# Nanobody changes against a glycosyl hydrolase family 2 sugar-binding domain protein

The target is a protein containing a glycosyl hydrolase family 2 sugar-binding domain, and the sequence here may cover only one domain. The binder is a 119-residue nanobody.

Target sequence: MPEHWIRLRGGWEWQTGAADADVAIKRPVTLPIEWPVVGQAGPVRLLRRFGCPPIDPLRESLTLRLEKVPGLLAVQLNGHVLEGPLDETLTFRLAPESIGPLLAKNLLILEVDPTRATRPGETWGQIALIVDAPKRG

Starting nanobody: QVQLQESGGGLVQSGGSLRLSCAASRNIRITFPVGWYRQAPGNQRELVASISLGGRTNYVDSVKGRFTISRDIAENTVYLQMNSLNPEDTAVYYCKGDLVLEANLHDYWGKGTQVTVSS

Predicted complex (target, then binder):
């Protein structure tokens, strides 16, 4: 029963502009990325849109996996804060009872403390959706 | 329709307190950052306080120690607790936040709520 990984590499949007809210610098980025060393005062938002994977909801489940995410402050999907201890490796089962059903278009938002995200010689942010069909038995 | 709505304004004597609330329409989630702004007559709108997705807050110097921005994620509401009010705090207070609509962010301003502090 092979799980299927949908890696979210391109299509991210990096946003800064911190506490003023009105002055956001936005640029496209690809993850994983070597986090810039340049001093950044406020939190960074990373935004990723994705379509609902072509899954059979009666037979398959969907999981969000984040690896190598030091400095992660919060994860939000479609406006729902995903709860759990924030660590450098996280897994969130995307169950409709907790976050509602996935939509045709979904918005994932990560908030990151840039002062804690920088690791010399390492890349940041291996992010994937995992489609799993374990429930035949 | 999609809307941000402020409430909790009013008339209060100097030294008093008010709690402002900012909420979005049902089924529409506020995302962060969210800011409270104020505009006194003849002045430009200025940021008062903001709160990020991870809960980091920021305040303009003139309100530090007196105002507290907070949020209730379950109630989809952001608050501004205003203590030790003085007449210089008199203004229309607005919230500004991003709303998630069809996987897009759209920033919205509320309609504003009047705060009047009498001497």
């Amino acid at each position: 029963m092979p799980e299927h990984w949908i890696r979210l590499r391109g299509g991210w949007e990096w946003q800064t502009g911190a506490a003023d809210a009105d002055v956001a610098i936005k640029r496209p980025v690809t993850l994983p990325i070597e986090w810039p060393v340049v001093g950044q005062a406020g939190p960074v938002r990373l935004l990723r849109r994705f379509g609902c994977p072509p899954i059979d909801p009666l037979r398959e489940s969907l999981t969000l996996r984040l690896e190598k995410v030091p400095g992660l402050l919060a994860v939000q999907l479609n406006g729902h804060v995903l709860e759990g201890p924030l660590d450098e490796t996280l897994t969130f089962r995307l169950a409709p009872e907790s976050i509602g059903p996935l939509l045709a278009k979904n918005l994932l938002i990560l908030e990151v403390d840039p002062t804690r995200a920088t690791r010399p010689g390492e890349t940041w942010g291996q992010i994937a959706l995992i489609v799993d069909a374990p429930k035949r038995g | 329709q999609v809307q941000l709505q402020e409430s909790g304004g009013g008339l209060v004597q100097s030294g008093g307190s008010l709690r402002l609330s900012c909420a979005a329409s049902r089924n529409i989630r506020i995302t962060f950052p969210v800011g409270w702004y104020r505009q006194a007559p003849g002045n430009q709108r200025e940021l008062v306080a903001s709160i990020s997705l991870g809960g980091r807050t920021n305040y303009v110097d003139s309100v530090k120690g007196r105002f507290t921005i907070s949020r209730d994620i379950a109630e989809n509401t952001v608050y501004l607790q205003m203590n030790s009010l003085n007449p210089e705090d008199t203004a229309v207070y607005y919230c500004k936040g991003d709303l998630v609509l069809e996987a897009n962010l759209h920033d919205y301003w509320g309609k504003g709520t009047q705060v009047t502090v009498s001497s």

The site spans target strand residues R45, L47, R49, L73, A74, Q76, K105, L107, I109 and E111, with loop segments A18–D22, G42–P43 and N78–V81. Numbering is sequential along each chain and follows no antibody scheme.

All structures and outcomes here come from computation, not measurement. Each design is made from the running best and compared with it. The starting nanobody has no reliable modelled pose.

## Design 1: R56Y

With R56Y in CDR2, predicted affinity rises. A defined pose emerges, with Y56 against target G42 and P43. An aromatic ring plausibly suits this glycine–proline surface better than a flexible, charged arginine. Y56 is carried forward.

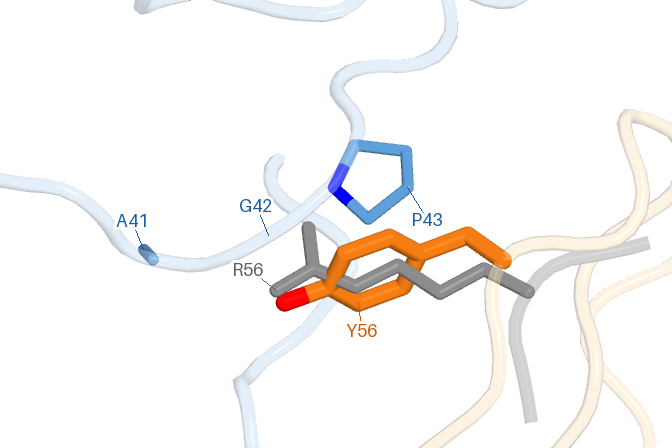
R56Y beside target G42 and P43, with the old side chain gray, the new one orange and target residues blue. Dashes in these pictures mark polar contacts in a single prediction; only those that persist from model to model count as bonds in the text.

## Design 2: L105F

L105F in CDR3 lowers predicted affinity. The leucine rests on target L47, L107 and I109, while the variant cannot be placed reliably. Phenylalanine is also hydrophobic, so its rigid bulk may be the difficulty. L105 stays.

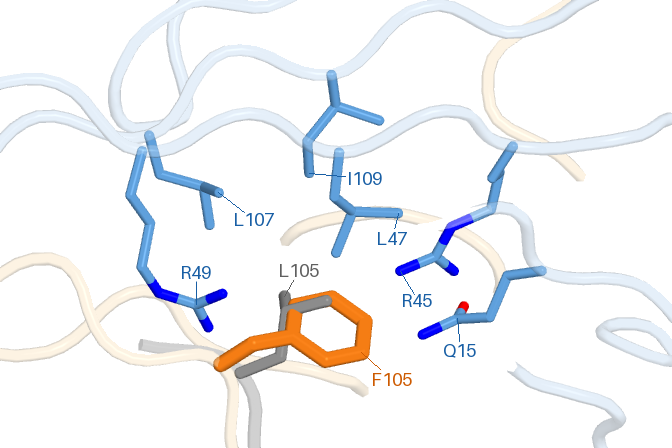
L105F with target L47, L107 and I109.

## Design 3: S50F and L105S

Combining S50F in CDR2 with L105S in CDR3 makes predicted affinity far lower. S50 has no consistent target contact beforehand, L105 covers the hydrophobic patch, and the variant has no dependable pose. Lost packing at 105 or crowding at 50 could be responsible. Neither change is kept.

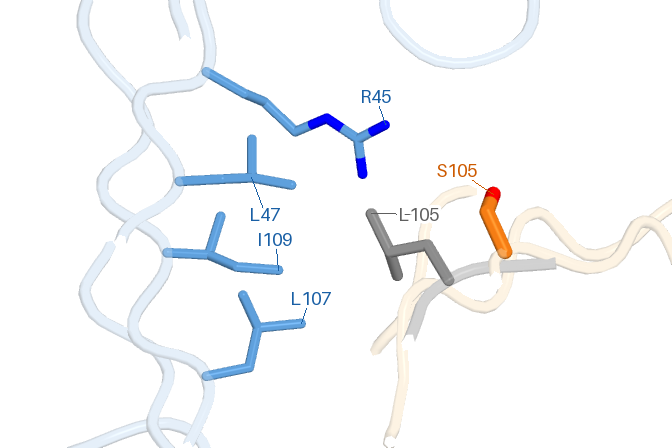
L105S with target L47, L107 and I109.

## Design 4: G54E

G54E in CDR2 is predicted to be very harmful. The glycine backbone hydrogen-bonds to target E111, and the variant has no settled pose. Glutamate may repel E111 or restrict a backbone shape that glycine allows. G54 remains.

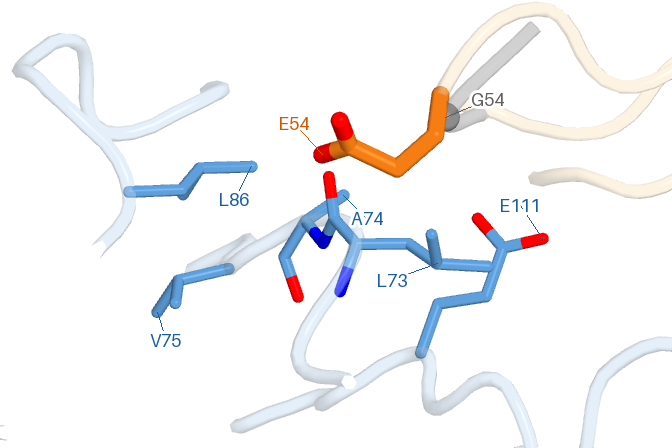
G54E laid onto the earlier pose, near target L73, A74 and E111.

## Design 5: L53I

Predicted affinity is essentially unchanged by L53I in CDR2. Both side chains contact target A74, Q76 and V81, though packing against target E111 replaces the backbone hydrogen bond to it. Similar size and hydrophobicity probably explain the tolerance. The running best keeps leucine.

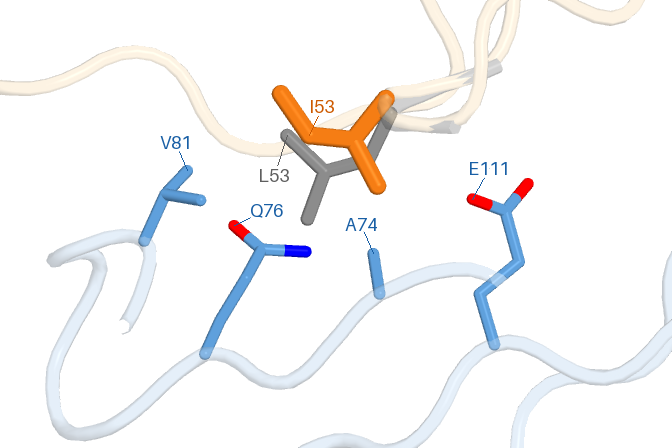
L53I with target A74, Q76, V81 and E111.

## Design 6: P33W

P33W in CDR1 is predicted to be harmless, with no clear gain. Proline lies against target R45, whereas tryptophan reaches target A18, A19 and P43. Binder T31 gains hydrogen bonds to target Q76, but binder F32 loses its backbone bond to R45. The gains and losses may cancel. P33 stays.

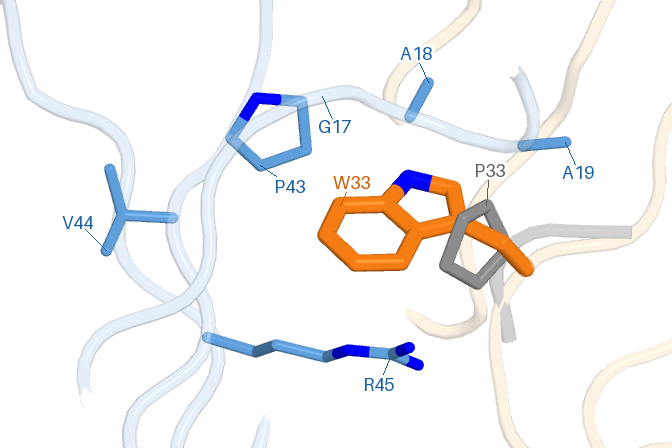
P33W with target A18, A19, P43 and R45.

## Design 7: R29G

Predicted affinity falls sharply with R29G in CDR1. Arginine lies along target G79 and H80, and the glycine variant has no reliable pose. Removing the side chain gives up that packing and may also loosen the loop. R29 is retained.

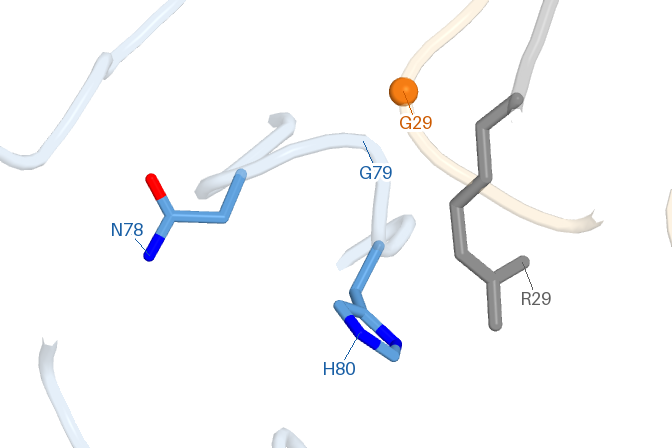
R29G laid onto the earlier pose, near target N78, G79 and H80.

## Design 8: V100L

V100L in CDR3 gives higher predicted affinity. Both residues contact target N78, so the visible differences lie elsewhere. Binder R29 gains a hydrogen bond to the target G79 backbone, and binder I30 bonds through its backbone to target Q76, while packing on target H80, V81 and L47 is lost. The longer leucine may slightly reseat the loops. L100 joins the running best.

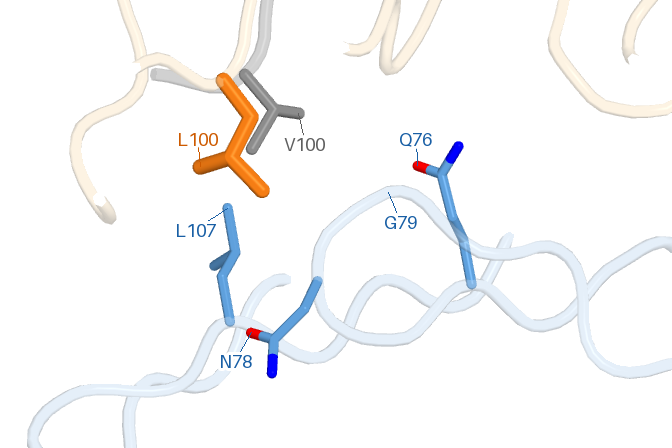
V100L with target Q76, N78, G79 and L107.

## Design 9: L53K

L53K in CDR2 is predicted to be strongly harmful. Leucine contacts target A74 and Q76 and bonds through its backbone to target E111, but the lysine variant cannot be placed with confidence. Despite the nearby glutamate, this spot seems to prefer nonpolar packing to a positive charge. The change is dropped.

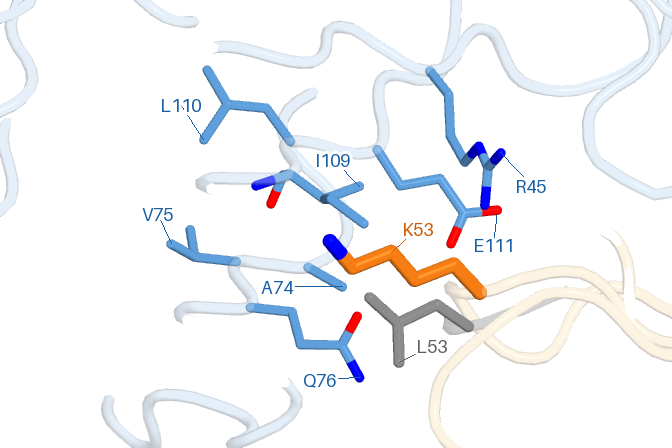
L53K laid onto the earlier pose, near target A74, Q76 and E111.

## Design 10: L105M

With L105M in CDR3, predicted affinity is lower. Both residues touch target L107, so the contacts do not explain the loss. Together with the phenylalanine result, this suggests that leucine's shape matters beyond its hydrophobicity. L105 is kept.

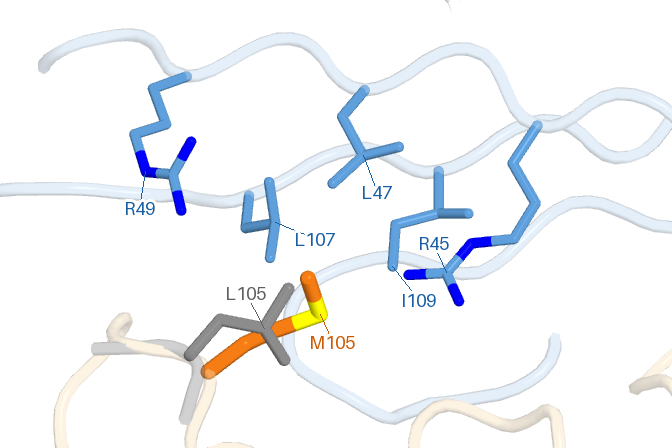
L105M with target L47, L107 and I109.

## Design 11: S52Y

S52Y in CDR2 raises predicted affinity substantially. Serine hydrogen-bonds to target E111, whereas tyrosine lies against both E111 and target P43. Binder L53 regains target V81, and the backbone bond to target Q76 passes from binder I30 to T31. The ring probably fills space that serine leaves empty, outweighing the lost hydrogen bond. Y52 is carried forward.

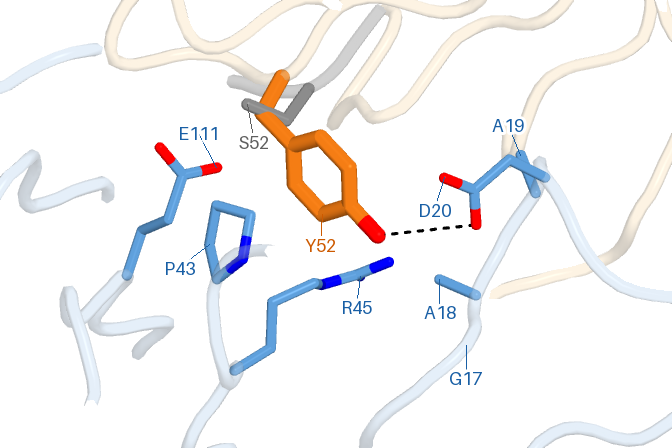
S52Y with target D20, P43 and E111.

## Design 12: F32W and D107T

Predicted affinity rises with F32W in CDR1 and D107T in CDR3 together. Position 32 keeps its backbone bond to target R45, and binder position 107 has no consistent contact in either form. Elsewhere, the binder T31 backbone bonds to R45, framework Y37 bonds to the target A21 backbone, and binder Y52 meets target D20. The benefit may be indirect and cannot be assigned to either change. Both enter the running best.

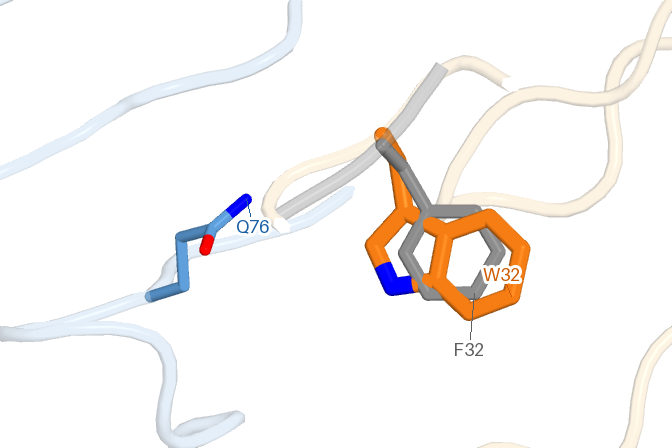
F32W with target Q76.

## Design 13: L53P

L53P in CDR2 makes predicted affinity much lower. Proline only touches target E111, giving up leucine's packing on target A74, Q76 and V81. It also lacks an amide hydrogen, and the backbone bond to E111 disappears. Isoleucine loses that bond harmlessly, so lost packing or a distorted loop is the likelier cause. The running best is unchanged.

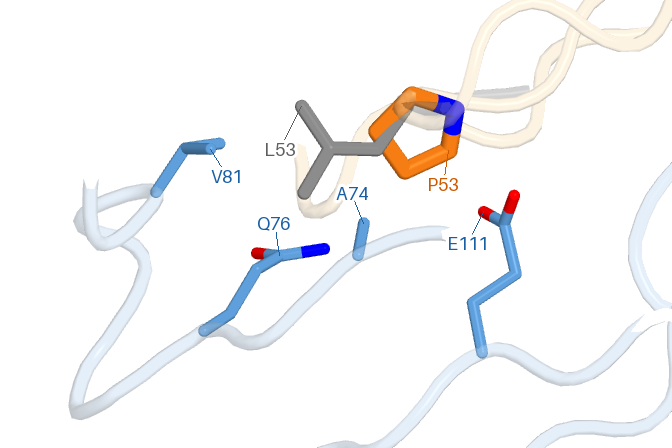
L53P with target A74, Q76, V81 and E111.

## Design 14: D98L

D98L in CDR3 is predicted to be harmful. Aspartate forms a salt bridge with target R45, which leucine only grazes. Binder S50 and Y52 also lose their contacts with target D20. The charge pair likely helps position the neighbouring loops. D98 stays.

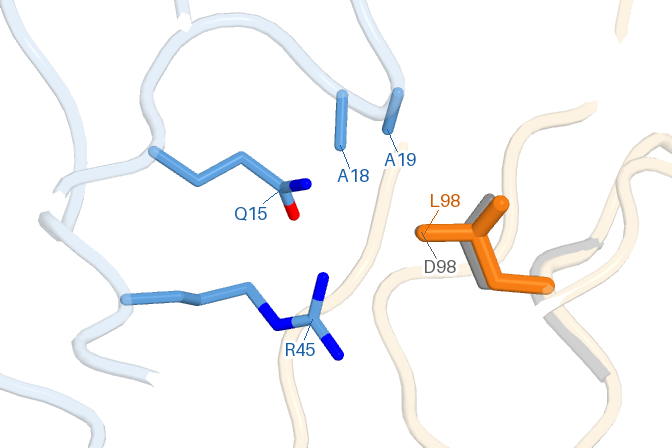
D98L with target A18, A19 and R45.

## Design 15: Y56S

Predicted affinity falls with Y56S in CDR2. Serine still touches target P43 but no longer reaches target G42, and the backbone bonds from binder T31 to target R45 and binder K96 to target A21 are lost. With tyrosine ahead of both arginine and serine, a broad ring appears useful here. Y56 is retained.

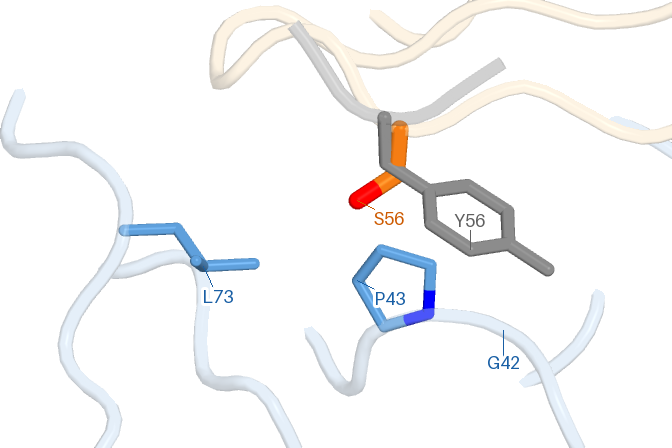
Y56S with target G42, P43 and L73.

## Design 16: S50Y and G97Y

Pairing S50Y in CDR2 with G97Y in CDR3 causes a large fall in predicted affinity. Position 50 shifts from target D20 to A19, and position 97 loses its faint contact with A19. Hydrogen bonds from binder T31 to target R45 and Q76, and from binder Y37 to target A21, disappear. Added bulk may displace the interface, though neither change is tested alone. Both are discarded.

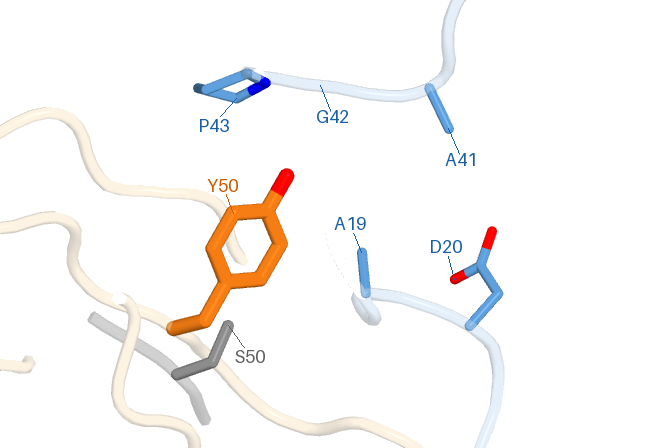
S50Y with target A19, D20 and P43.

## Design 17: L53R

L53R in CDR2 leaves predicted affinity far lower. Arginine keeps target A74, V81 and the backbone bond to target E111, but loses target Q76. Binder contacts with target D20 and A21 also drop away. As with lysine, a long, charged side chain seems a poor fit here. L53 stays.

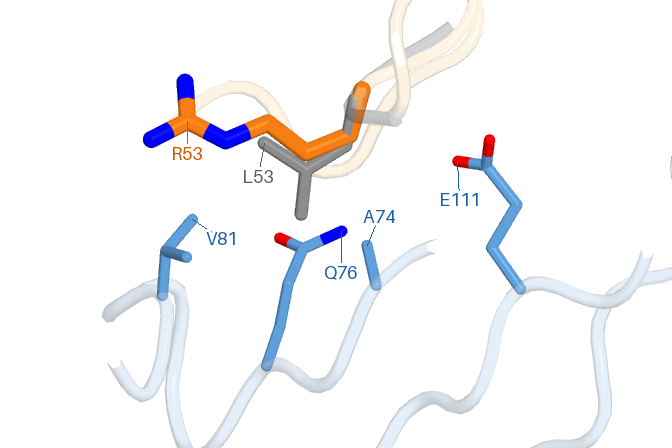
L53R with target A74, Q76, V81 and E111.

## The overall best

Design 12 is the overall best, carrying F32W, S52Y, R56Y, V100L and D107T. Its modelled interface is confident, and its predicted affinity is far higher than that of the starting nanobody.

Final nanobody: QVQLQESGGGLVQSGGSLRLSCAASRNIRITWPVGWYRQAPGNQRELVASIYLGGYTNYVDSVKGRFTISRDIAENTVYLQMNSLNPEDTAVYYCKGDLLLEANLHTYWGKGTQVTVSS

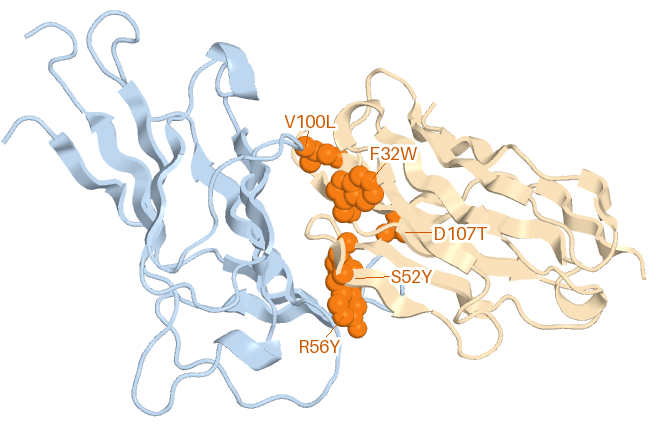
The final complex, with the target pale blue, the binder pale orange and side chains that differ from the start as orange spheres.

## What this target wants from a binder

In CDR2, the predictions favor tyrosines at 52 and 56 against target P43, leucine or isoleucine at 53 against target A74, Q76 and V81, and glycine at 54 beside target E111.

In CDR1, they favor keeping R29 along target G79, while the T31 and W32 backbones bond to target R45. Position 33 tolerates proline or tryptophan, and W32 is supported only together with binder T107.

In CDR3, they favor aspartate at 98 paired with target R45, leucine at 100 by target N78, and leucine at 105 on target L107. Binder Y37 and K96 hold the backbone of the target A19–A21 loop in the model, though neither is varied.

The predictions argue against lysine, arginine or proline at 53, glutamate at 54, glycine at 29, arginine or serine at 56, leucine at 98, and phenylalanine or methionine at 105. Small residues at 50 and 97 are the cautious choice, since aromatics there appear only in paired changes with much lower predicted affinity.